Scientist: The starting design is a 63-residue minibinder: QPLAYYRYDAETGRFRPGFSPSEVEELRAAFYRENGLPLDPDNLPPEDERAFRRWLREYRRQQ

Its target is a bacterial acylphosphatase: MMAGVTDQKAIIATVTGRVQGVGYRYAVVREAQELGLVGWVRNVTDGSVETWAQGDEPNLEQLVAFMREGPRQALVRSVDILSVNPDPSLRGFAVRF

Computed backbone of the complex, before any changes:
């Protein structure tokens, strides 16, 4: 009974477009924290935003839906999702530099 | 088998068909070999994995 309830999933998401300098990382942090996800989000030197997120699959799907929209000033062109193994050492959700 | 890699494209508003876990592993091996990188399933250096993800996005775009 309890085993299936705590099944953790993890993803790495790469978002391209006009997504740096527009509050995107902080919007992701806020949404991920409200969803109870752990991980991080960072700017990449190629202009993309990279997010590691882990937690329950429905909450991850909700974060991905948020990433496709982004905050008002963002213009999202693509979102690439790669499944990864959960990292049990991660705590909280914050910007990584 | 569920997909291990997929892409949302905002211009079309759709997800493109992705890759299975085994296809992702085959593509990872090809990337590591082409770049002279040792492939150790128990130790995937983060910088090599970032390069692989960038390559995978470009590979997918050209499919």
């Amino acid at each position: 009974m309890m085993a299936g309830v705590t099944d953790q999933k993890a993803i790495i998401a790469t978002v391209t477009g006009r997504v740096q300098g527009v509050g995107y990382r902080y919007a992701v942090v806020r949404e991920a924290q409200e969803l109870g996800l752990v991980g991080w989000v960072r700017n990449v030197t190629d202009g993309s935003v990279e997010t590691w997120a882990q937690g329950d699959e429905p909450n991850l799907e909700q974060l991905v839906a948020f990433m496709r929209e982004g905050p008002r000033q963002a213009l999202v062109r693509s979102v690439d999702i790669l499944s990864v193994n959960p990292d049990p050492s991660l705590r909280g959700f914050a910007v990584r530099f | 088998q569920p997909l291990a890699y997929y892409r949302y494209d905002a211009e079309t508003g759709r997800f493109r068909p992705g890759f299975s876990p085994s296809e992702v592993e085959e593509l990872r091996a090809a990337f590591y070999r082409e770049n002279g990188l040792p492939l150790d399933p128990d130790n995937l250096p983060p910088e090599d994995e970032r390069a692989f993800r960038r390559w995978l996005r470009e590979y997918r775009r050209q499919q």

How do they sit together?

Colleague: Every structure and outcome here is computed, with no measurement behind it. The binder's first strand pairs with a target strand: binder Ala4, Tyr6, Tyr8 and the nearby loop residue Ala10 make backbone hydrogen bonds to target Ser83, Ile81, Val79 and Arg77, respectively. Binder Tyr5 and Arg7 both reach target Asp80. The binder's second helix lies across the target's sheet, bringing Arg53 against target Ile12 and Leu82, and Arg57 against target Thr14 and Asp80. This is our first template, the design that each swap is made on and judged against until something beats it.

Scientist: Would the variant with binder Arg7 to Gly bind the target better or worse than the template?

Colleague: Far worse, by prediction. Arg7 rests against target Asp80 and forms a salt bridge with it, whereas the variant has no reliable docked position. Glycine removes the charge and makes the strand more flexible, and either could contribute.

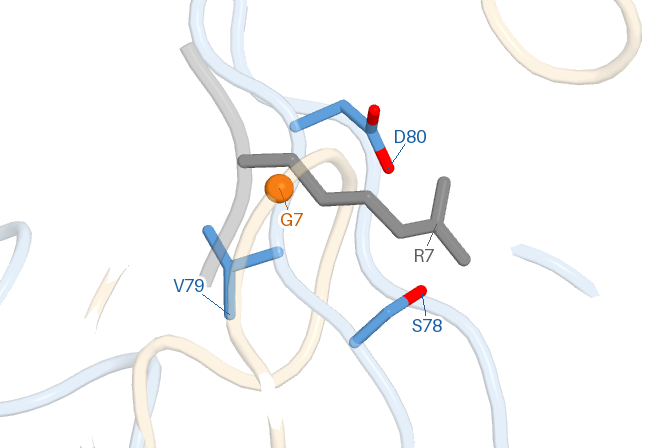
Binder Arg7 to Gly is overlaid on the template's pose near target Ser78, Val79 and Asp80, with the old side chain gray, the new residue orange and the target's residues blue. Each close-up shows one of several predicted models, with close polar atoms joined by dashes; the text goes by what most predictions agree on, which may be fewer bonds.

Scientist: Is Arg53 to Leu a neutral change?

Colleague: No, it brings a large predicted gain and becomes the template. Arginine touches target Ile12 and Leu82 and pairs with target Glu50. Leucine gives up that salt bridge, keeps both nonpolar neighbors and adds target Ala13, which suggests this patch prefers a hydrophobic partner.

Elsewhere, binder Pro41 gains a backbone hydrogen bond to target Asn85, while binder Pro46 and Glu49 meet target Trp52 and Val84. Binder Tyr5 and Val24 leave target Leu82, and binder Arg57 loses its hydrogen bond to target Thr14.

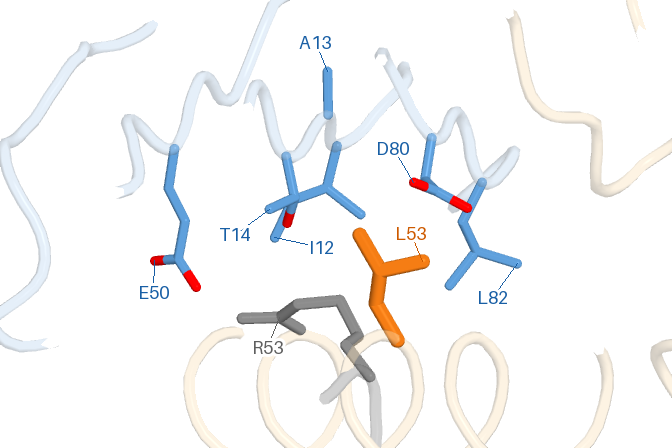
Binder Arg53 to Leu is shown among target Ile12, Ala13, Glu50 and Leu82.

Scientist: With Arg28 to Asp and Leu53 to Ala together, does the binder become less sticky?

Colleague: Yes, it is predicted to be much less sticky, with no convincing placement. In the template, Arg28 on the first helix donates a hydrogen bond to the backbone of target Ser83, which an aspartate side chain cannot do. Alanine is probably too short to cover Leu53's hydrophobic patch. Either swap could be responsible.

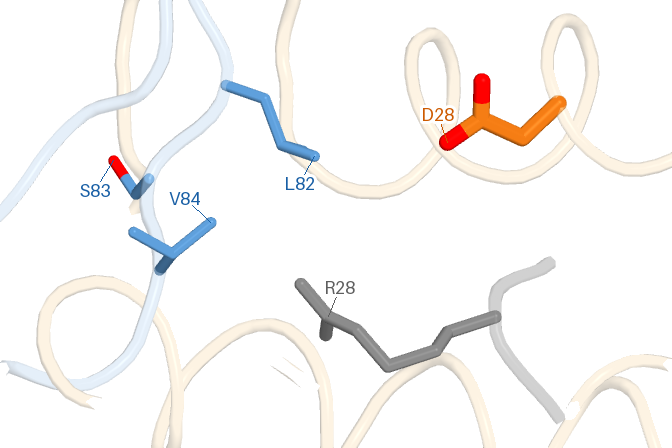
Binder Arg28 to Asp is superimposed on the template's pose beside target Leu82, Ser83 and Val84.

Scientist: What's the likely effect of Arg7 to Gly with Arg57 to Glu?

Colleague: A large loss in predicted binding. Both arginines form salt bridges with target Asp80 in this template, and the variant cannot be docked with confidence. Removing one positive charge and reversing the other plausibly turns attraction into repulsion, though Glu57's own share is unclear.

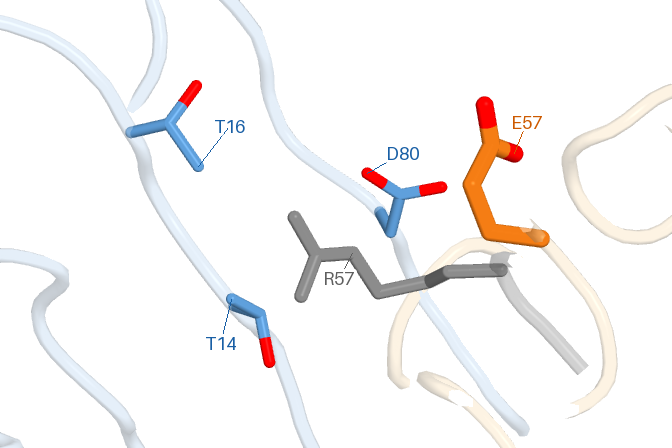
Binder Arg57 to Glu is laid over the template's pose near target Thr14, Thr16 and Asp80.

Scientist: With Tyr5 to Lys, would the binder hold on more firmly?

Colleague: No, far less firmly in the prediction, which finds no dependable arrangement. Tyr5 lies against target Asp80 and hydrogen bonds to it. Lysine could in principle pair with that acid, but a flexible charged chain seems a poor substitute for the ring and its hydroxyl.

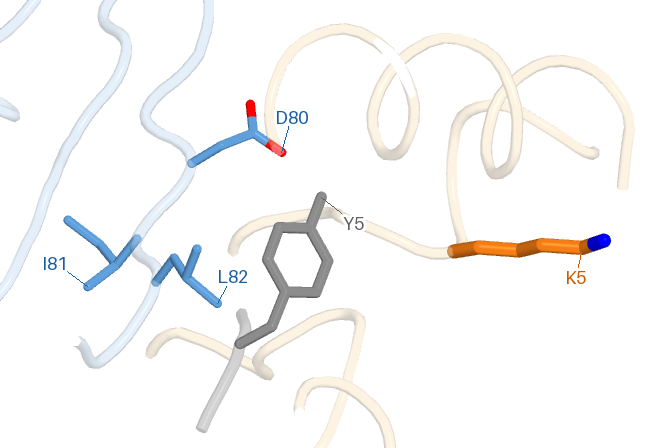
Binder Tyr5 to Lys appears in the template's pose beside target Asp80, Ile81 and Leu82.

Scientist: Would the variant with Tyr8 to Phe plus Arg57 to Lys bind better or worse?

Colleague: Neither; predicted binding is about the same, so the template stays. Phe8 keeps the contact with target Arg68 and the backbone bond to target Val79, but no longer nestles against that valine. Lys57 still touches target Asp80, without the salt bridge or the contact with target Thr14. Those details appear dispensable in this combination.

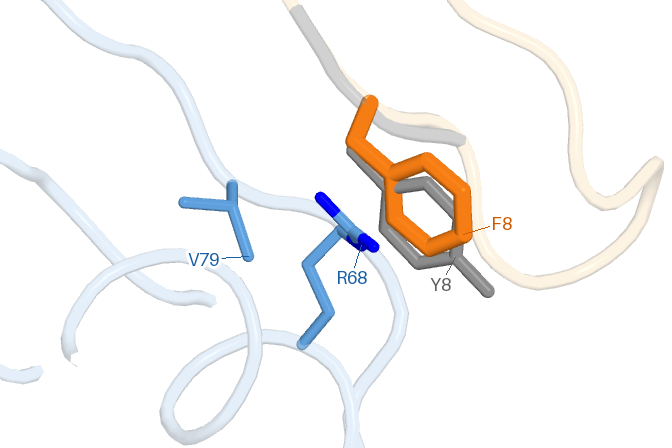
Binder Tyr8 to Phe is shown with target Arg68 and Val79.

Scientist: Is Arg28 to His neutral for binding?

Colleague: No, it is predicted to be very detrimental, leaving the binder's placement uncertain. Histidine is shorter than arginine and mostly uncharged, so it may fail to reach the backbone of target Ser83 as Arg28 does. An effect on the binder's own fold is also possible.

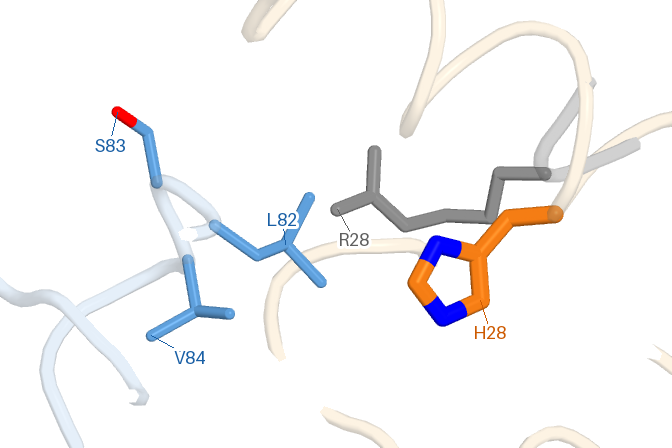
Binder Arg28 to His is overlaid on the template's pose near target Leu82, Ser83 and Val84.

Scientist: Does Ala4 to Arg make the binder less sticky?

Colleague: Yes, much less, as modelled. Both residues make the backbone bond to target Ser83, and arginine adds no contact, while binder Leu53 loses touch with target Ala13. The larger side chain may disturb how the binder seats, but the contacts hardly explain so large a drop.

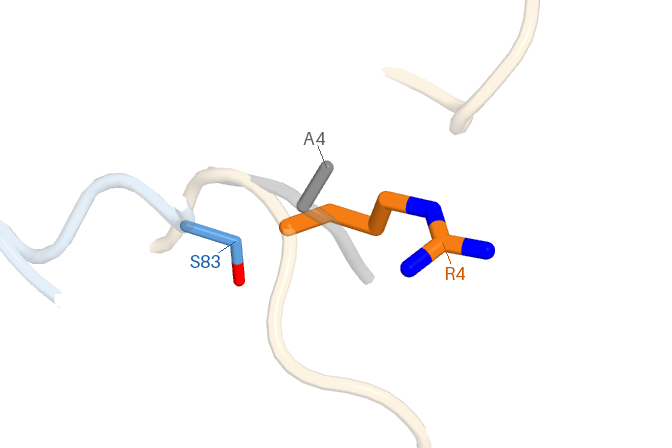
Binder Ala4 to Arg is shown opposite target Ser83.

Scientist: What should we expect from Tyr6 to Arg with Ala10 to Gly?

Colleague: A gain in predicted binding, and both swaps enter the template. Arg6 trades tyrosine's side-chain contact with target Ile81 for a salt bridge to Glu61 on a target helix, and binder Phe15 now meets that isoleucine. Gly10 loses alanine's snug contact with target Arg77. Both positions keep their backbone bonds. The new charge pair is a plausible cause, but this variant alone cannot separate the swaps.

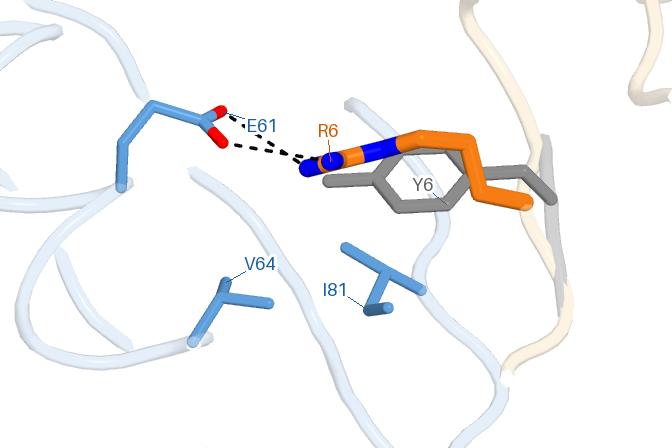
Binder Tyr6 to Arg is shown with target Glu61, Val64 and Ile81.

Scientist: Would Leu53 to Ile give a firmer hold?

Colleague: No, the computed hold is weaker. Isoleucine still meets target Ile12 and Leu82, but touches target Asp80 in place of Ala13. It is similarly hydrophobic, so shape probably matters: it branches closer to the backbone, which may suit both the patch and the helix less well.

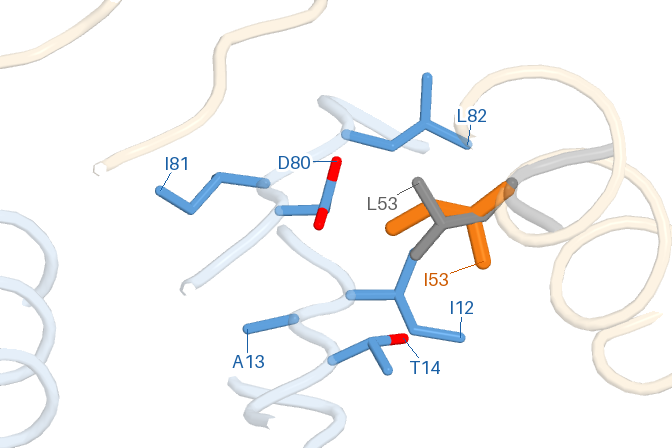
Binder Leu53 to Ile is shown among target Ile12, Ala13, Asp80 and Leu82.

Scientist: Does the Tyr5 to Gln variant bind better or worse than the template?

Colleague: Far worse in the prediction, with no trustworthy docking. Glutamine can donate a hydrogen bond, as Tyr5 does to target Asp80, but like lysine it has no ring. Together they suggest that tyrosine's flat bulk, or its preference for strands, matters here.

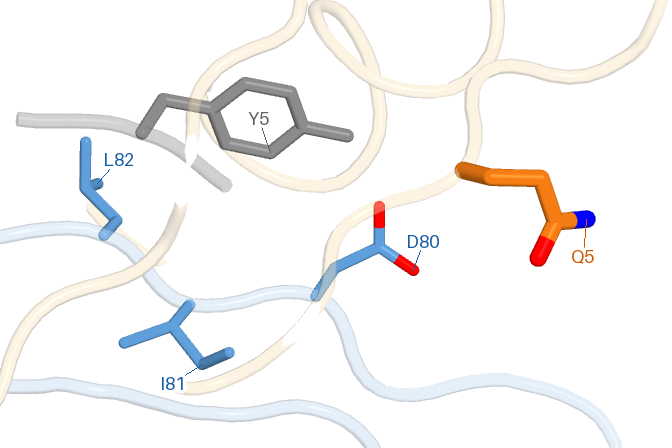
Binder Tyr5 to Gln is superimposed on the template's pose by target Asp80, Ile81 and Leu82.

Scientist: Does Phe52 to Tyr count as neutral?

Colleague: No, the expected loss of binding is large. Phe52, on the binder's second helix, leans on target Leu82, while tyrosine makes no lasting contact with the target. The added hydroxyl may be hard to accommodate in nonpolar surroundings.

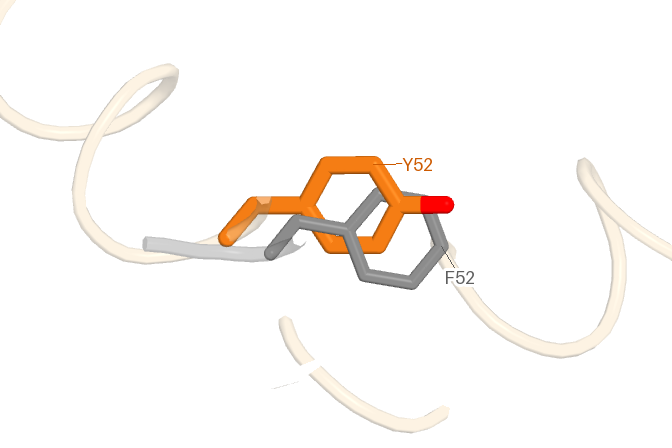
Binder Phe52 to Tyr is shown with the old binder laid onto the new pose and no target residue near enough to draw.

Scientist: With Tyr8 to Ile and Arg28 to Ile, does the binder lose stickiness?

Colleague: Yes, a great deal by prediction, and no clear binding mode emerges. Isoleucine may not replace Tyr8's ring against target Arg68 and Val79. Binder Arg28 only grazes target Leu82 and Ser83 in this template, so its contacts say little, but the earlier histidine result makes it a suspect too.

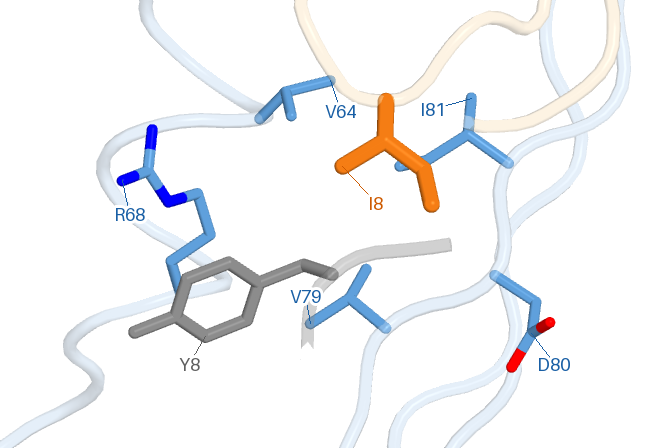
Binder Tyr8 to Ile is set in the template's pose near target Val64, Arg68 and Val79.

Scientist: What is Leu53 to Lys likely to do?

Colleague: It sharply reduces modelled binding, and the binder has no secure placement. Lysine brings a charge to where leucine covers target Ile12, Ala13 and Leu82. As with the original arginine, a charged side chain appears ill suited to that nonpolar surface.

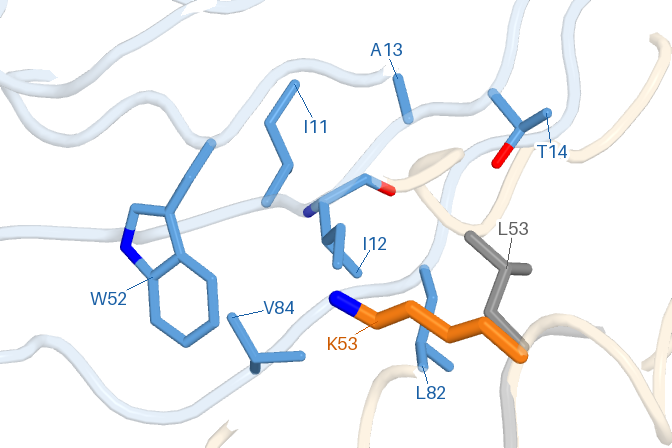
Binder Leu53 to Lys is overlaid on the template's pose among target Ile12, Ala13, Trp52 and Leu82.

Scientist: If the binder carried Ala4 to Thr and Gly13 to Glu, would it grip more firmly?

Colleague: No, the predicted grip is far weaker. Thr4 keeps the backbone bond to target Ser83. Binder Gly13 only brushes target Arg68, and glutamate forms no persistent contact despite its complementary charge. Binder Arg6 even gains contact with target Ile81, so the contacts don't explain the loss. Extra bulk at either swapped position could strain the binder.

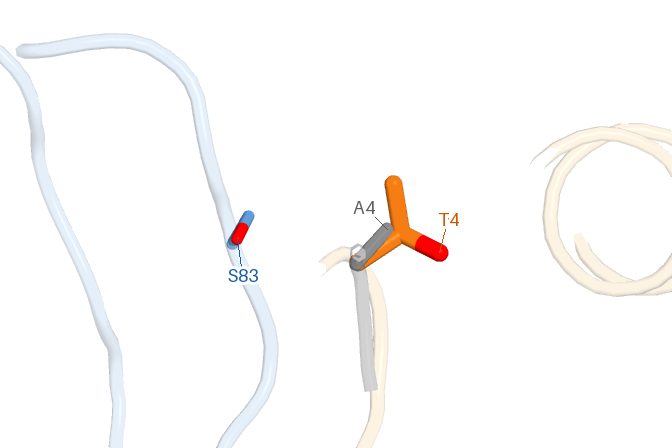
Binder Ala4 to Thr is shown beside target Ser83.

Scientist: Would the Gly10 to Ala variant bind better or worse than the template?

Colleague: About the same, as computed, so Gly10 stays. Alanine keeps the backbone bond to target Arg77 and restores the close contact with it, to no evident benefit. This points to Arg6 as the source of the earlier joint gain.

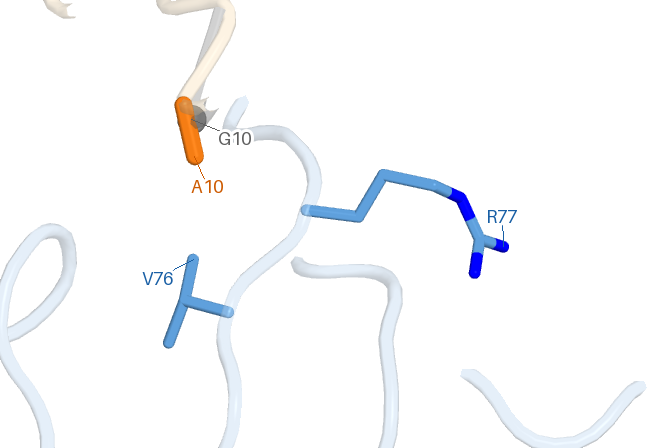
Binder Gly10 to Ala is shown with target Val76 and Arg77.

Scientist: Is Ala4 to Leu with Arg6 to Tyr a neutral pair of swaps?

Colleague: No, it is strongly detrimental to predicted binding. The backbone bonds to target Ser83 and Ile81 persist, but Tyr6 rests on that isoleucine and forfeits the salt bridge to target Glu61. Binder Arg7 gains a hydrogen bond to target Ser78, while binder Leu53 loses target Ala13, as it does with Ala4 to Arg. Both swaps may contribute.

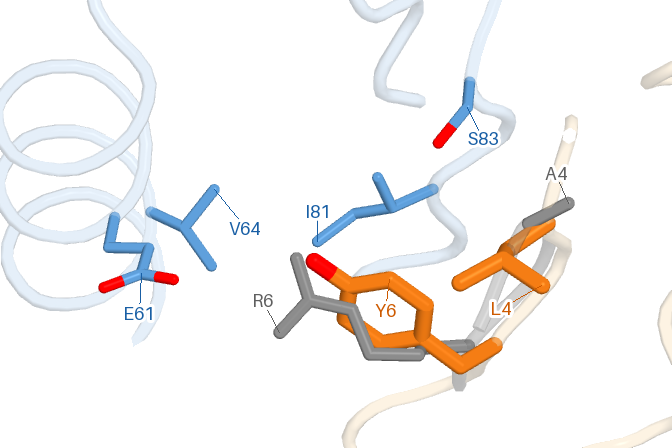
Binder Arg6 to Tyr and Ala4 to Leu are shown with target Glu61, Val64, Ile81 and Ser83.

Scientist: Which design comes out best overall?

Colleague: The one carrying Arg53 to Leu, Tyr6 to Arg and Ala10 to Gly. It is predicted to bind far better than the start, with a confidently modelled interface. Its sequence is: QPLAYRRYDGETGRFRPGFSPSEVEELRAAFYRENGLPLDPDNLPPEDERAFLRWLREYRRQQ

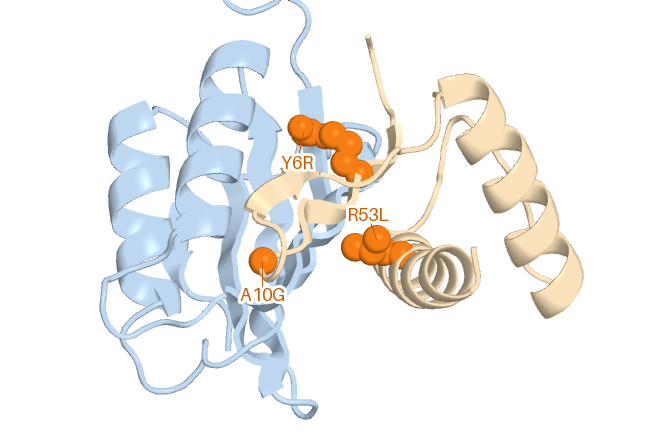
The whole final complex is shown with the target pale blue, the binder pale orange and the side chains that differ from the start as orange spheres.

Scientist: So what does this target want from a binder?

Colleague: The predictions favor a strand paired along target Arg77 to Ser83, with side chains that complement the nearby acids: binder Tyr5 and Arg7 at target Asp80, and binder Arg6 at target Glu61. They also favor a helix that covers the sheet's nonpolar patch, with binder Leu53 on target Ile12, Ala13 and Leu82, and binder Phe52 on that same Leu82.

On the binder, they argue against a charge or a beta-branched side chain at position 53, a hydroxyl on the ring at 52, glycine at 7 and flexible polar replacements for Tyr5. Ala4 and Arg28 are best kept, since every variant changing them fares far worse, although several carry other swaps and the contacts give only partial reasons. There is more latitude at position 10, which takes glycine or alanine, and at 8 and 57, where phenylalanine and lysine together leave predicted binding about the same.